# Side-chain changes in a minibinder against a putative acetyltransferase

The target is a putative acetyltransferase from Pseudomonadota.

Target sequence: MIRPLRHDDTEAVTALWLLSTTLAHPFISPAYWQESLPMLRDDCLPQSWSRTDEQHGVLTGFICVSRESYISALFISPLYHRQGIGNRLMAHAKRQFPMLMLEVYQLNRAARRFYRREGFRLIGRYRNEETGHLVLILQWRQRPA

Starting binder: SAAELVRAAEEEIRRLLEEARRLRERRRRNGPNEDDDRRIRELRHQAVVRAMEAFDYLNDETRERLIRIWYAVRRVFPEVFFLANAARAAQ

Here is the predicted structure of the unmutated complex.
């Protein structure tokens, strides 16, 4: 079930995020993500439009979108793949925001496939100086009526 | 021209980022200030929106400048770009 993220979801969200991002980015040290956790908890989550998928009391995925229409986070539990959770979370965001932008590492091929299927287009790329890896800038726009 | 519009956007964003840096430096020296923190949030919003809008002028000539602008904003405001955090590379 898709619902708004609540403050008491914070520990579950951060645990899901850390597991999912570590597995998706084997080319980056897990320590790098651990150092970023306070920013997710203290800055991103409190200031975002956020939705979570919950099944039988278990948080299975979440999305965060800034008020500027940037997708700050979209993560699905590795234990719940192939259930359309990412598609459902994205559909909720697409109803709220007429345009969405995000970034994804070039080497995260599964995420790139998902965003391509969701109608995102590549608009730029750059090398992240801290990791040495290429990052893609992607955009989706709602079609005119 | 698209190149002129992107250069204008870059100049505007540079001024926004410079003011944000000055307020953050003041915050480091003097501690939190509610008016300054509110202004920093406004500057962040303006800079991110302007950078996103500037991609309306994307072409072969403007691409490198647009990417530089984007990266500059994300370095000053990594909390908005958390998933693909360029300064911290959180994804």
């Amino acid at each position: 079930m898709i619902r708004p993220l609540r403050h008491d979801d914070t520990e579950a969200v951060t645990a899901l995020w850390l597991l999912s991002t570590t597995l998706a980015h084997p080319f980056i040290s897990p320590a790098y993500w651990q150092e970023s956790l306070p920013m997710l908890r203290d800055d991103c989550l409190p200031q975002s439009w956020s939705r979570t998928d919950e099944q039988h009391g278990v948080l299975t995925g979440f999305i965060c979108v800034s008020r500027e229409s940037y997708i700050s986070a979209l993560f699905i539990s590795p234990l719940y793949h192939r259930q359309g959770i990412g598609n459902r979370l994205m559909a909720h965001a697409k109803r709220q925001f007429p345009m969405l932008m995000l970034e994804v590492y070039q080497l995260n091929r599964a995420a790139r496939r998902f965003y391509r299927r969701e109608g995102f287009r590549l608009i730029g790329r750059y090398r992240n100086e801290e990791t040495g890896h290429l990052v893609l800038i992607l955009q989706w726009r709602q079609r005119p009526a | 021209s698209a190149a002129e519009l992107v250069r204008a956007a870059e100049e505007e964003i540079r001024r926004l980022l410079e003011e944000a840096r000055r307020l953050r430096e003041r915050r480091r020296r003097n501690g939190p200030n509610e008016d300054d923190d509110r202004r920093i949030r406004e500057l962040r919003h303006q800079a991110v929106v302007r950078a996103m809008e500037a991609f309306d002028y994307l072409n072969d000539e403007t691409r490198e400048r647009l990417i530089r602008i984007w990266y500059a904003v994300r370095r000053v405001f990594p909390e908005v770009f958390f998933l693909a955090n360029a300064a911290r590379a959180a994804q």

All structures and effects described here were computed rather than measured, and real binding may differ.

1. The first variant combined Y71F and P78A. Binder Y71, in helix 3, lay against target Y126 and E129, while P78, in the following loop, touched target M39. The pair was predicted to diminish binding greatly. The binder could no longer be placed reliably, perhaps because it had lost a hydrogen-bonding group at 71 or proline's stiffening of the loop.

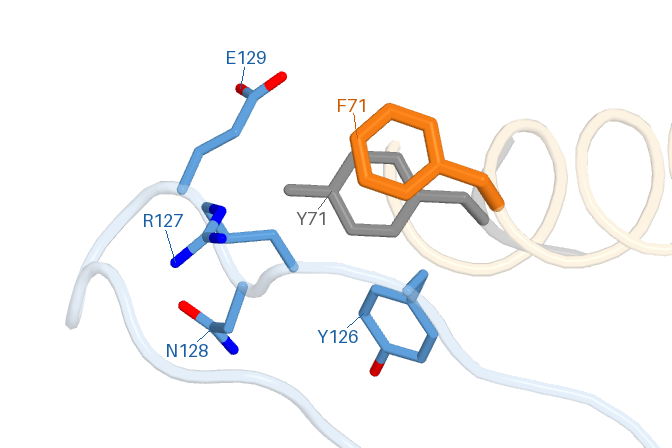
Binder Y71F near target Y126, R127, N128 and E129, with the old side chain gray, the new one orange and target residues blue. These views use one predicted model apiece and draw its polar contacts as dashes; a bond that most other predictions lack is treated as absent in the text.

2. V48N and F55L both altered binder helix 2, where V48 rested on target E68 and F55 on target M101 and I123. Together they were predicted to be strongly deleterious, and no dependable pose emerged. Polar asparagine and the smaller leucine may each have covered the target less well.

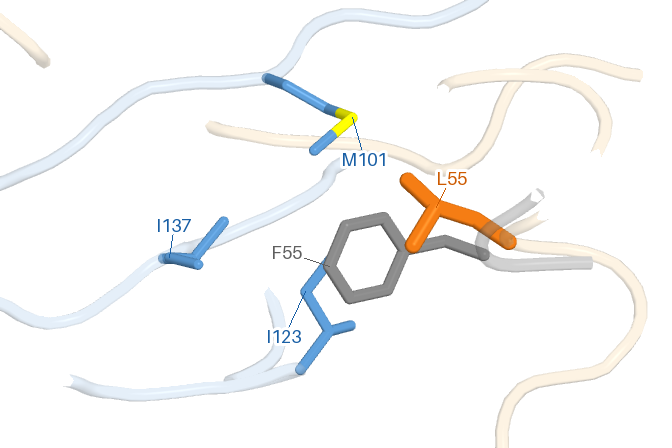
F55L overlaid on the working design's pose, with target M101, I123 and I137.

3. P78V replaced the binder proline touching target M39, and R88K altered a helix 4 residue with no lasting target contact. This variant was predicted to diminish binding. The binder shifted: K88 reached target H81, but V78 left M39, and binder R44 lost its hydrogen bond to target Q47. Proline may have helped hold the loop in place.

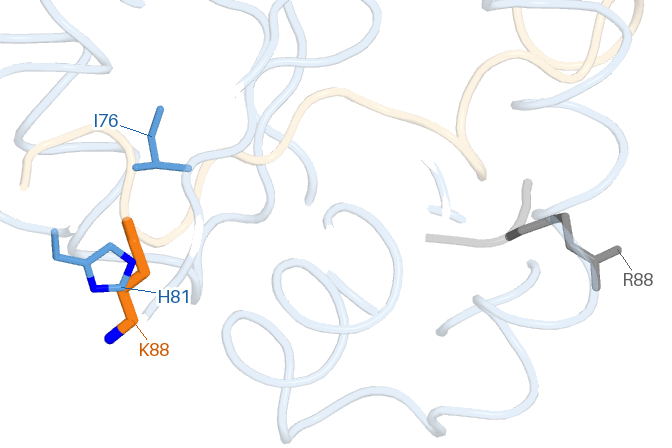
R88K near target I76 and H81, with the old binder overlaid on the new pose.

4. Next came R44L, at the helix 2 arginine hydrogen-bonded to target Q47, and A89I, at a helix 4 site without steady contact. A large drop in binding was predicted, and the binder's position became uncertain. Leucine cannot make that hydrogen bond, although the added bulk at 89 could also have mattered.

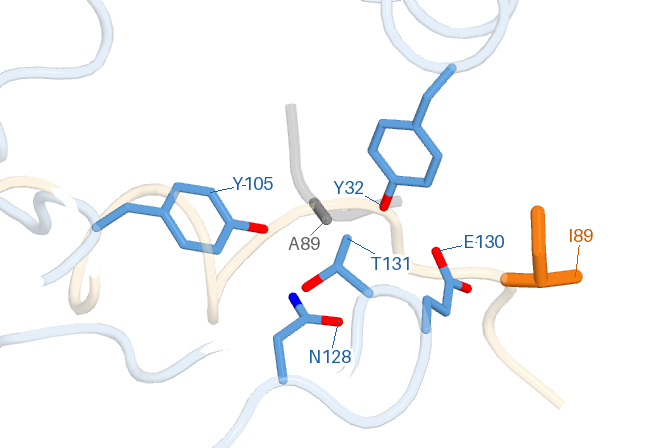
A89I overlaid on the working design's pose, near target Y32, Y105, N128 and E130.

5. H45L and M52W were paired in binder helix 2. H45 hydrogen-bonded to target R67 and E68, and M52 nestled against target E68, Y70 and M101. The changes were predicted to be highly deleterious, leaving no trustworthy pose. Leucine offers no side-chain hydrogen bonds, and rigid tryptophan may not have fitted where flexible methionine did.

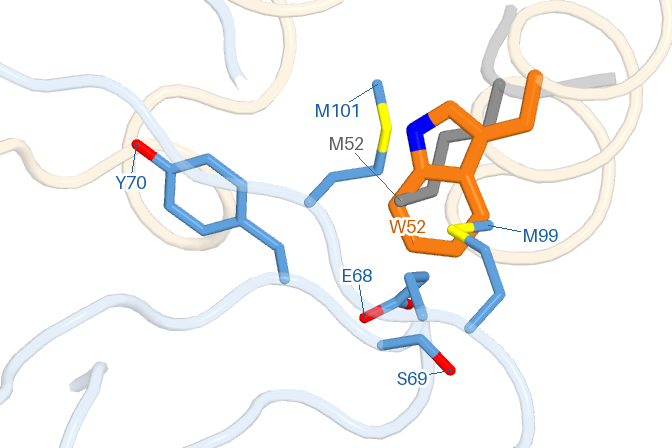
M52W among target E68, Y70, M99 and M101.

6. A84F enlarged a binder loop residue touching target E103, while A90R altered a helix 4 position with no regular contact. This combination was predicted to boost binding and became the working design. F84 kept the E103 contact and reached target Y105 and V135, whereas R90 remained unengaged. The ring plausibly covered nonpolar surface beyond alanine's reach, though it was not tested alone.

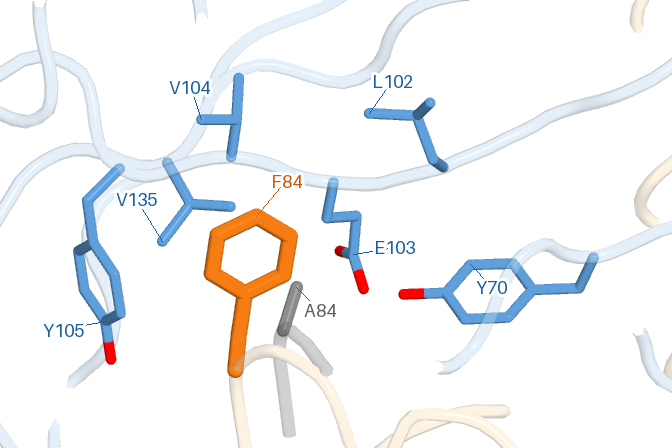
A84F beside target E103, Y105 and V135.

7. L58D and L83F replaced binder loop leucines that touched target I123 and S72, respectively. Binding was predicted to diminish sharply. F83 lay against target M39, L40 and C44, but D58 left I123, and binder H45 and W70 lost contacts as well. Short, charged aspartate probably suited I123 poorly, and the larger ring may have disturbed the fit.

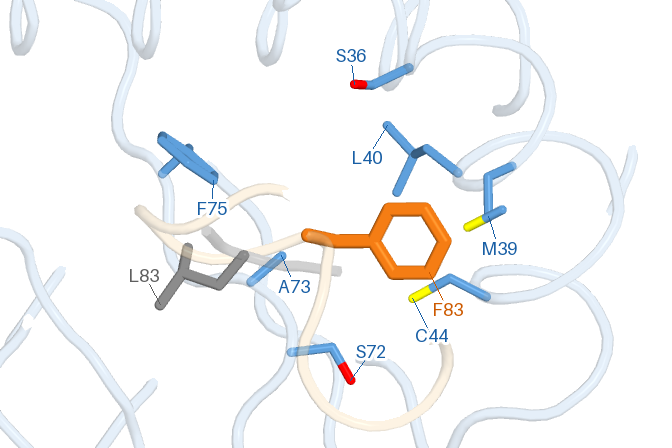
L83F near target M39, L40, C44 and S72.

8. In H45K and E79I, the binder gave up the histidine bonded to target R67 and E68 and a loop glutamate touching target M39 and D43. The result was predicted to be severely deleterious, with no clear binding position. Lysine might complement E68 but repel R67, and isoleucine may have suited the charged D43 poorly.

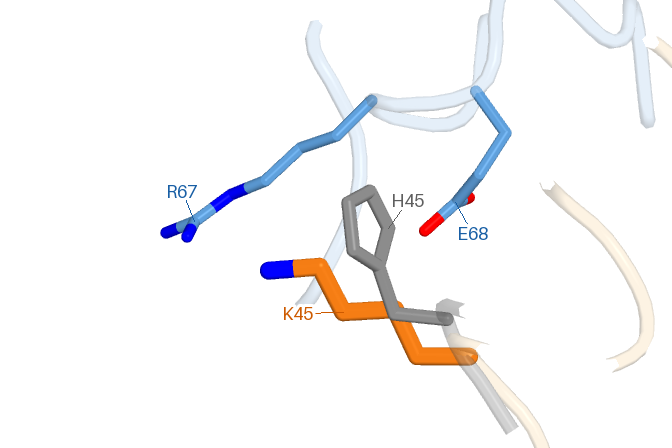
H45K beside target R67 and E68.

9. F81M and L83N changed the binder loop, where F81 leaned on target Y70 and L83 on target S72. They were predicted to diminish binding markedly. The complex could not be modelled with confidence, possibly because the loop needed its aromatic ring, its nonpolar leucine or both.

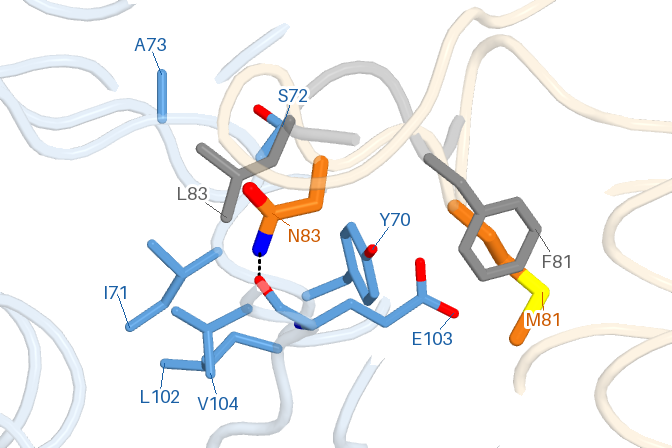
L83N and F81M near target Y70, S72, A73 and E103.

10. E42Y altered a helix 2 residue without sustained contact, and F81Y added a hydroxyl to the binder ring on target Y70. This variant was predicted to be very deleterious. Y42 found no partner, and Y81 left Y70, only grazing target E103, N128 and E130. Binder R90 also came near the like-charged target R117. The hydroxyl may have been hard to accommodate in the ring's original site.

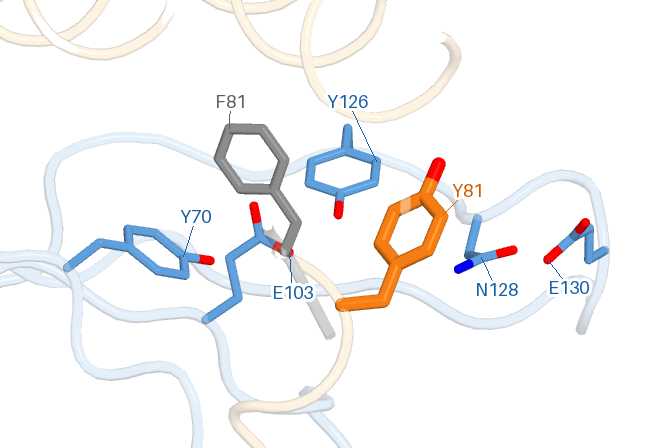
F81Y with target Y70, E103, N128 and E130.

11. L58R and Y71R introduced arginines into the binder. L58 touched target I123, while Y71 lay against target Y126 and E129 and hydrogen-bonded to the E129 backbone. The pair was predicted to be beneficial and joined the working design. R58 retained the I123 contact, presumably through its long hydrocarbon stem. R71 stayed on Y126, hydrogen-bonded to the target R127 backbone and formed a salt bridge with E129. That charge pairing may have outweighed the loss of binder H45's hydrogen bond to target R67.

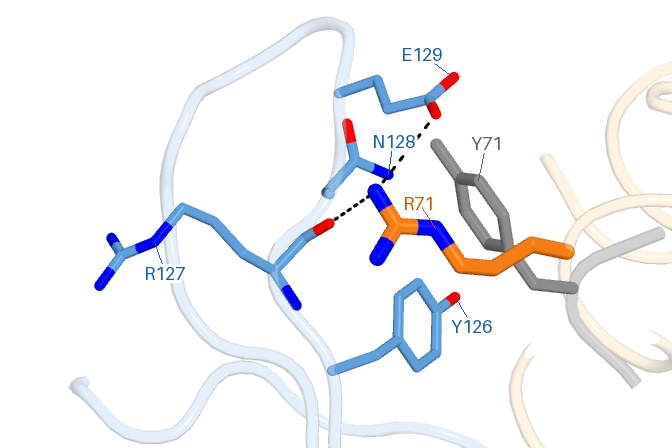
Y71R beside target Y126, R127 and E129.

12. R24L changed a helix 1 residue with no persistent contact. Its companion, L83G, removed a binder side chain that now sat among target W17, L40, C44 and S72. A steep loss of binding was predicted, and the pose was unresolved. Glycine probably left this largely hydrophobic patch uncovered and loosened the loop.

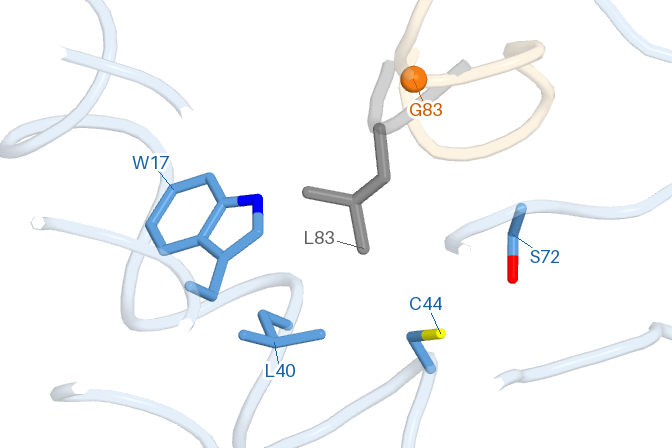
L83G overlaid on the working design's pose, with target W17, L40, C44 and S72.

13. R88H and R90V both fell in binder helix 4. R88 brushed target L74, F75, N108 and A111, and R90 by now touched target H81. The changes were predicted to be neutral and were not kept. H88 hydrogen-bonded to target Y115 and the L74 backbone, and V90 touched target H81 and A110, but binder L83 lost target W17. These gains and losses may have cancelled.

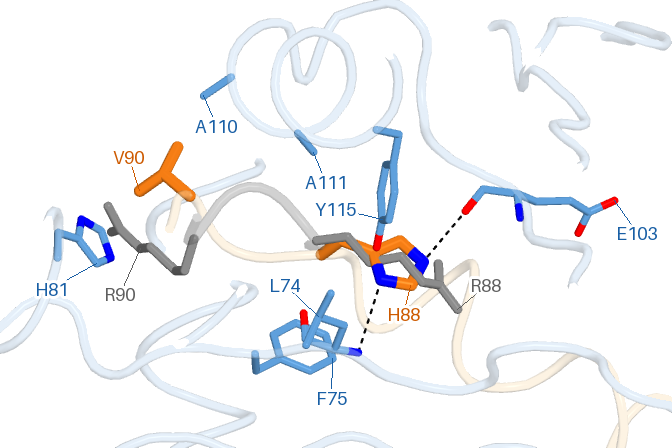
R88H and R90V near target L74, H81, A110 and Y115.

14. V49T added a hydroxyl to a helix 2 residue resting on target E68, and V76E placed a charge at a helix 3 site without steady contact. Predicted to boost binding, both entered the working design. T49 only skimmed E68 and E76 had no regular partner, so their own contacts did not explain the gain. The binder shifted, with R44 forming a salt bridge to E68 and V80 engaging target Y70 and S72, while binder R74 lost its salt bridge to target E103. The benefit may have come from this repositioning.

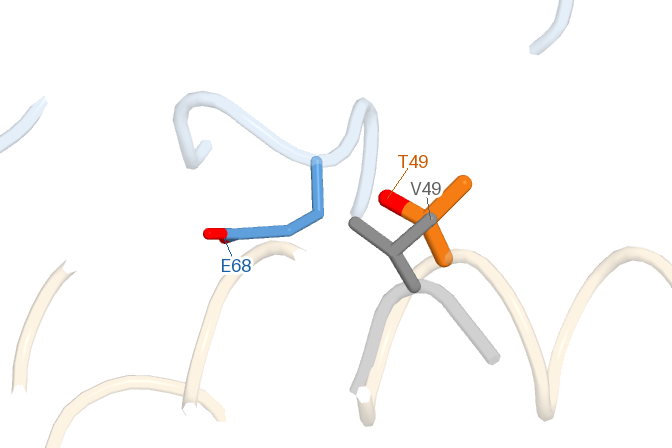
V49T beside target E68.

15. F82E and N85Y altered the binder loop. F82 sat among target W17, M39, L40, C44, S72 and A73, whereas N85 lightly touched target Y32 and E130. The variant was predicted to be strongly deleterious and had no well-defined pose. Burying a charge in so hydrophobic a pocket would probably be costly, though Y85 may have contributed.

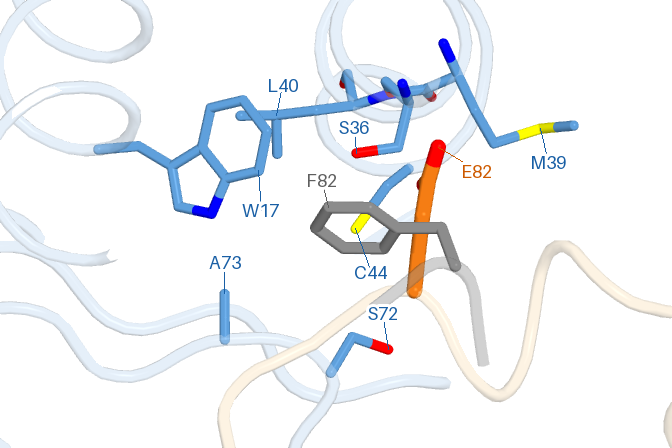
F82E overlaid on the working design's pose, among target W17, M39, L40 and C44.

16. L83V shortened the binder leucine, now against target W17, W33 and F75, and N85H replaced the asparagine grazing target Y32 and E130. Together they were predicted to diminish binding substantially, and the binder's placement was unreliable. Every variant replacing L83 fared badly, suggesting that leucine's size and shape mattered, although each carried a second change.

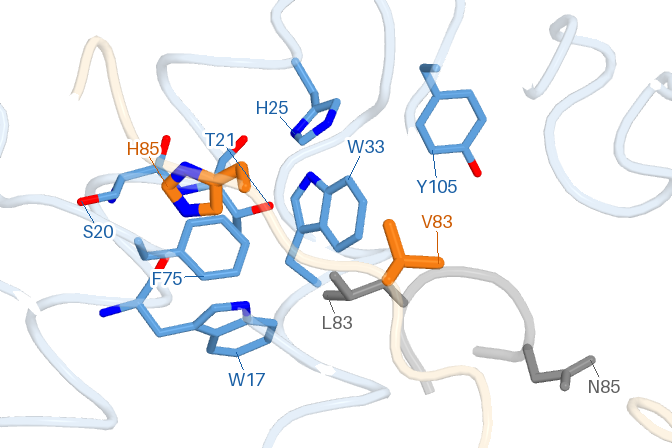
N85H and L83V overlaid on the working design's pose, near target W17, W33, F75 and Y105.

17. M52I changed the binder methionine on target E68, Y70 and M101. R71Y restored tyrosine where arginine had engaged target Y126, R127 and E129. The pair was predicted to be deleterious. In a shifted pose, I52 no longer reached Y70, Y71 kept only Y126, and binder R44 lost its salt bridge to E68. Both methionine's reach and arginine's charge may have been missed.

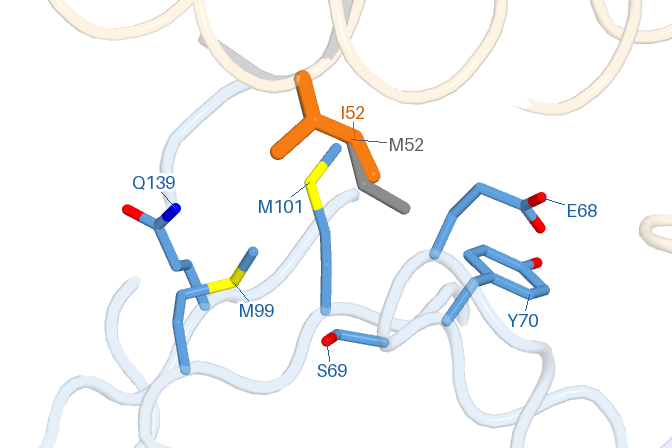
M52I near target E68, Y70 and M101.

18. H45W enlarged the binder histidine that touched target R67 and hydrogen-bonded to target E68, while R75D reversed a helix 3 charge with no stable contact. Binding was predicted to diminish greatly, and no convincing pose was found. As with leucine and lysine, tryptophan may have failed to reproduce histidine's compact, polar fit, though the charge reversal could share responsibility.

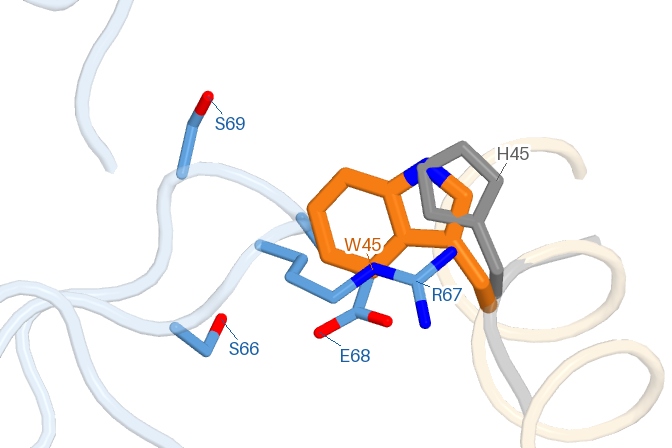
H45W overlaid on the working design's pose, beside target R67 and E68.

The best design overall was variant 14, carrying V49T, L58R, Y71R, V76E, A84F and A90R. It was predicted to bind far better than the starting binder, with a confidently modelled interface.

Final binder: SAAELVRAAEEEIRRLLEEARRLRERRRRNGPNEDDDRRIRELRHQAVTRAMEAFDYRNDETRERLIRIWRAVRREFPEVFFLFNAARARQ

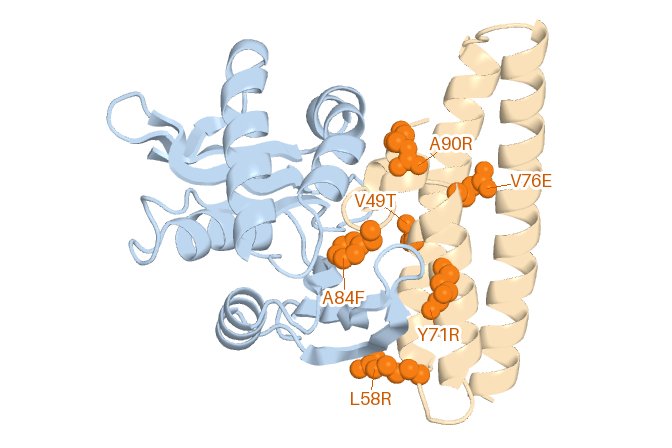
The final complex, with the target pale blue, the binder pale orange and side chains that differ from the start as orange spheres.

The predictions favor a binder with a hydrophobic loop, although changes were always tested in pairs, so individual preferences are inferred. Binder F82 and L83 covered the patch around target W17, F81 lay on target Y70, and an aromatic ring at 84 reached target Y105 and V135. Proline at 78 appeared to support this loop. Nearby, binder M52, F55 and W70 supplied nonpolar bulk around target M101, with W70 also hydrogen-bonding to target E103.

At the acidic sites, the predictions favor polar and basic partners: binder R44 and H45 for target E68, and arginine at 71 for target E129. Position 58 seemed to need a side chain long enough to touch target I123. They argue against acidic residues at binder positions 58 and 82, an added hydroxyl at 81, and replacing H45, M52, P78 or L83.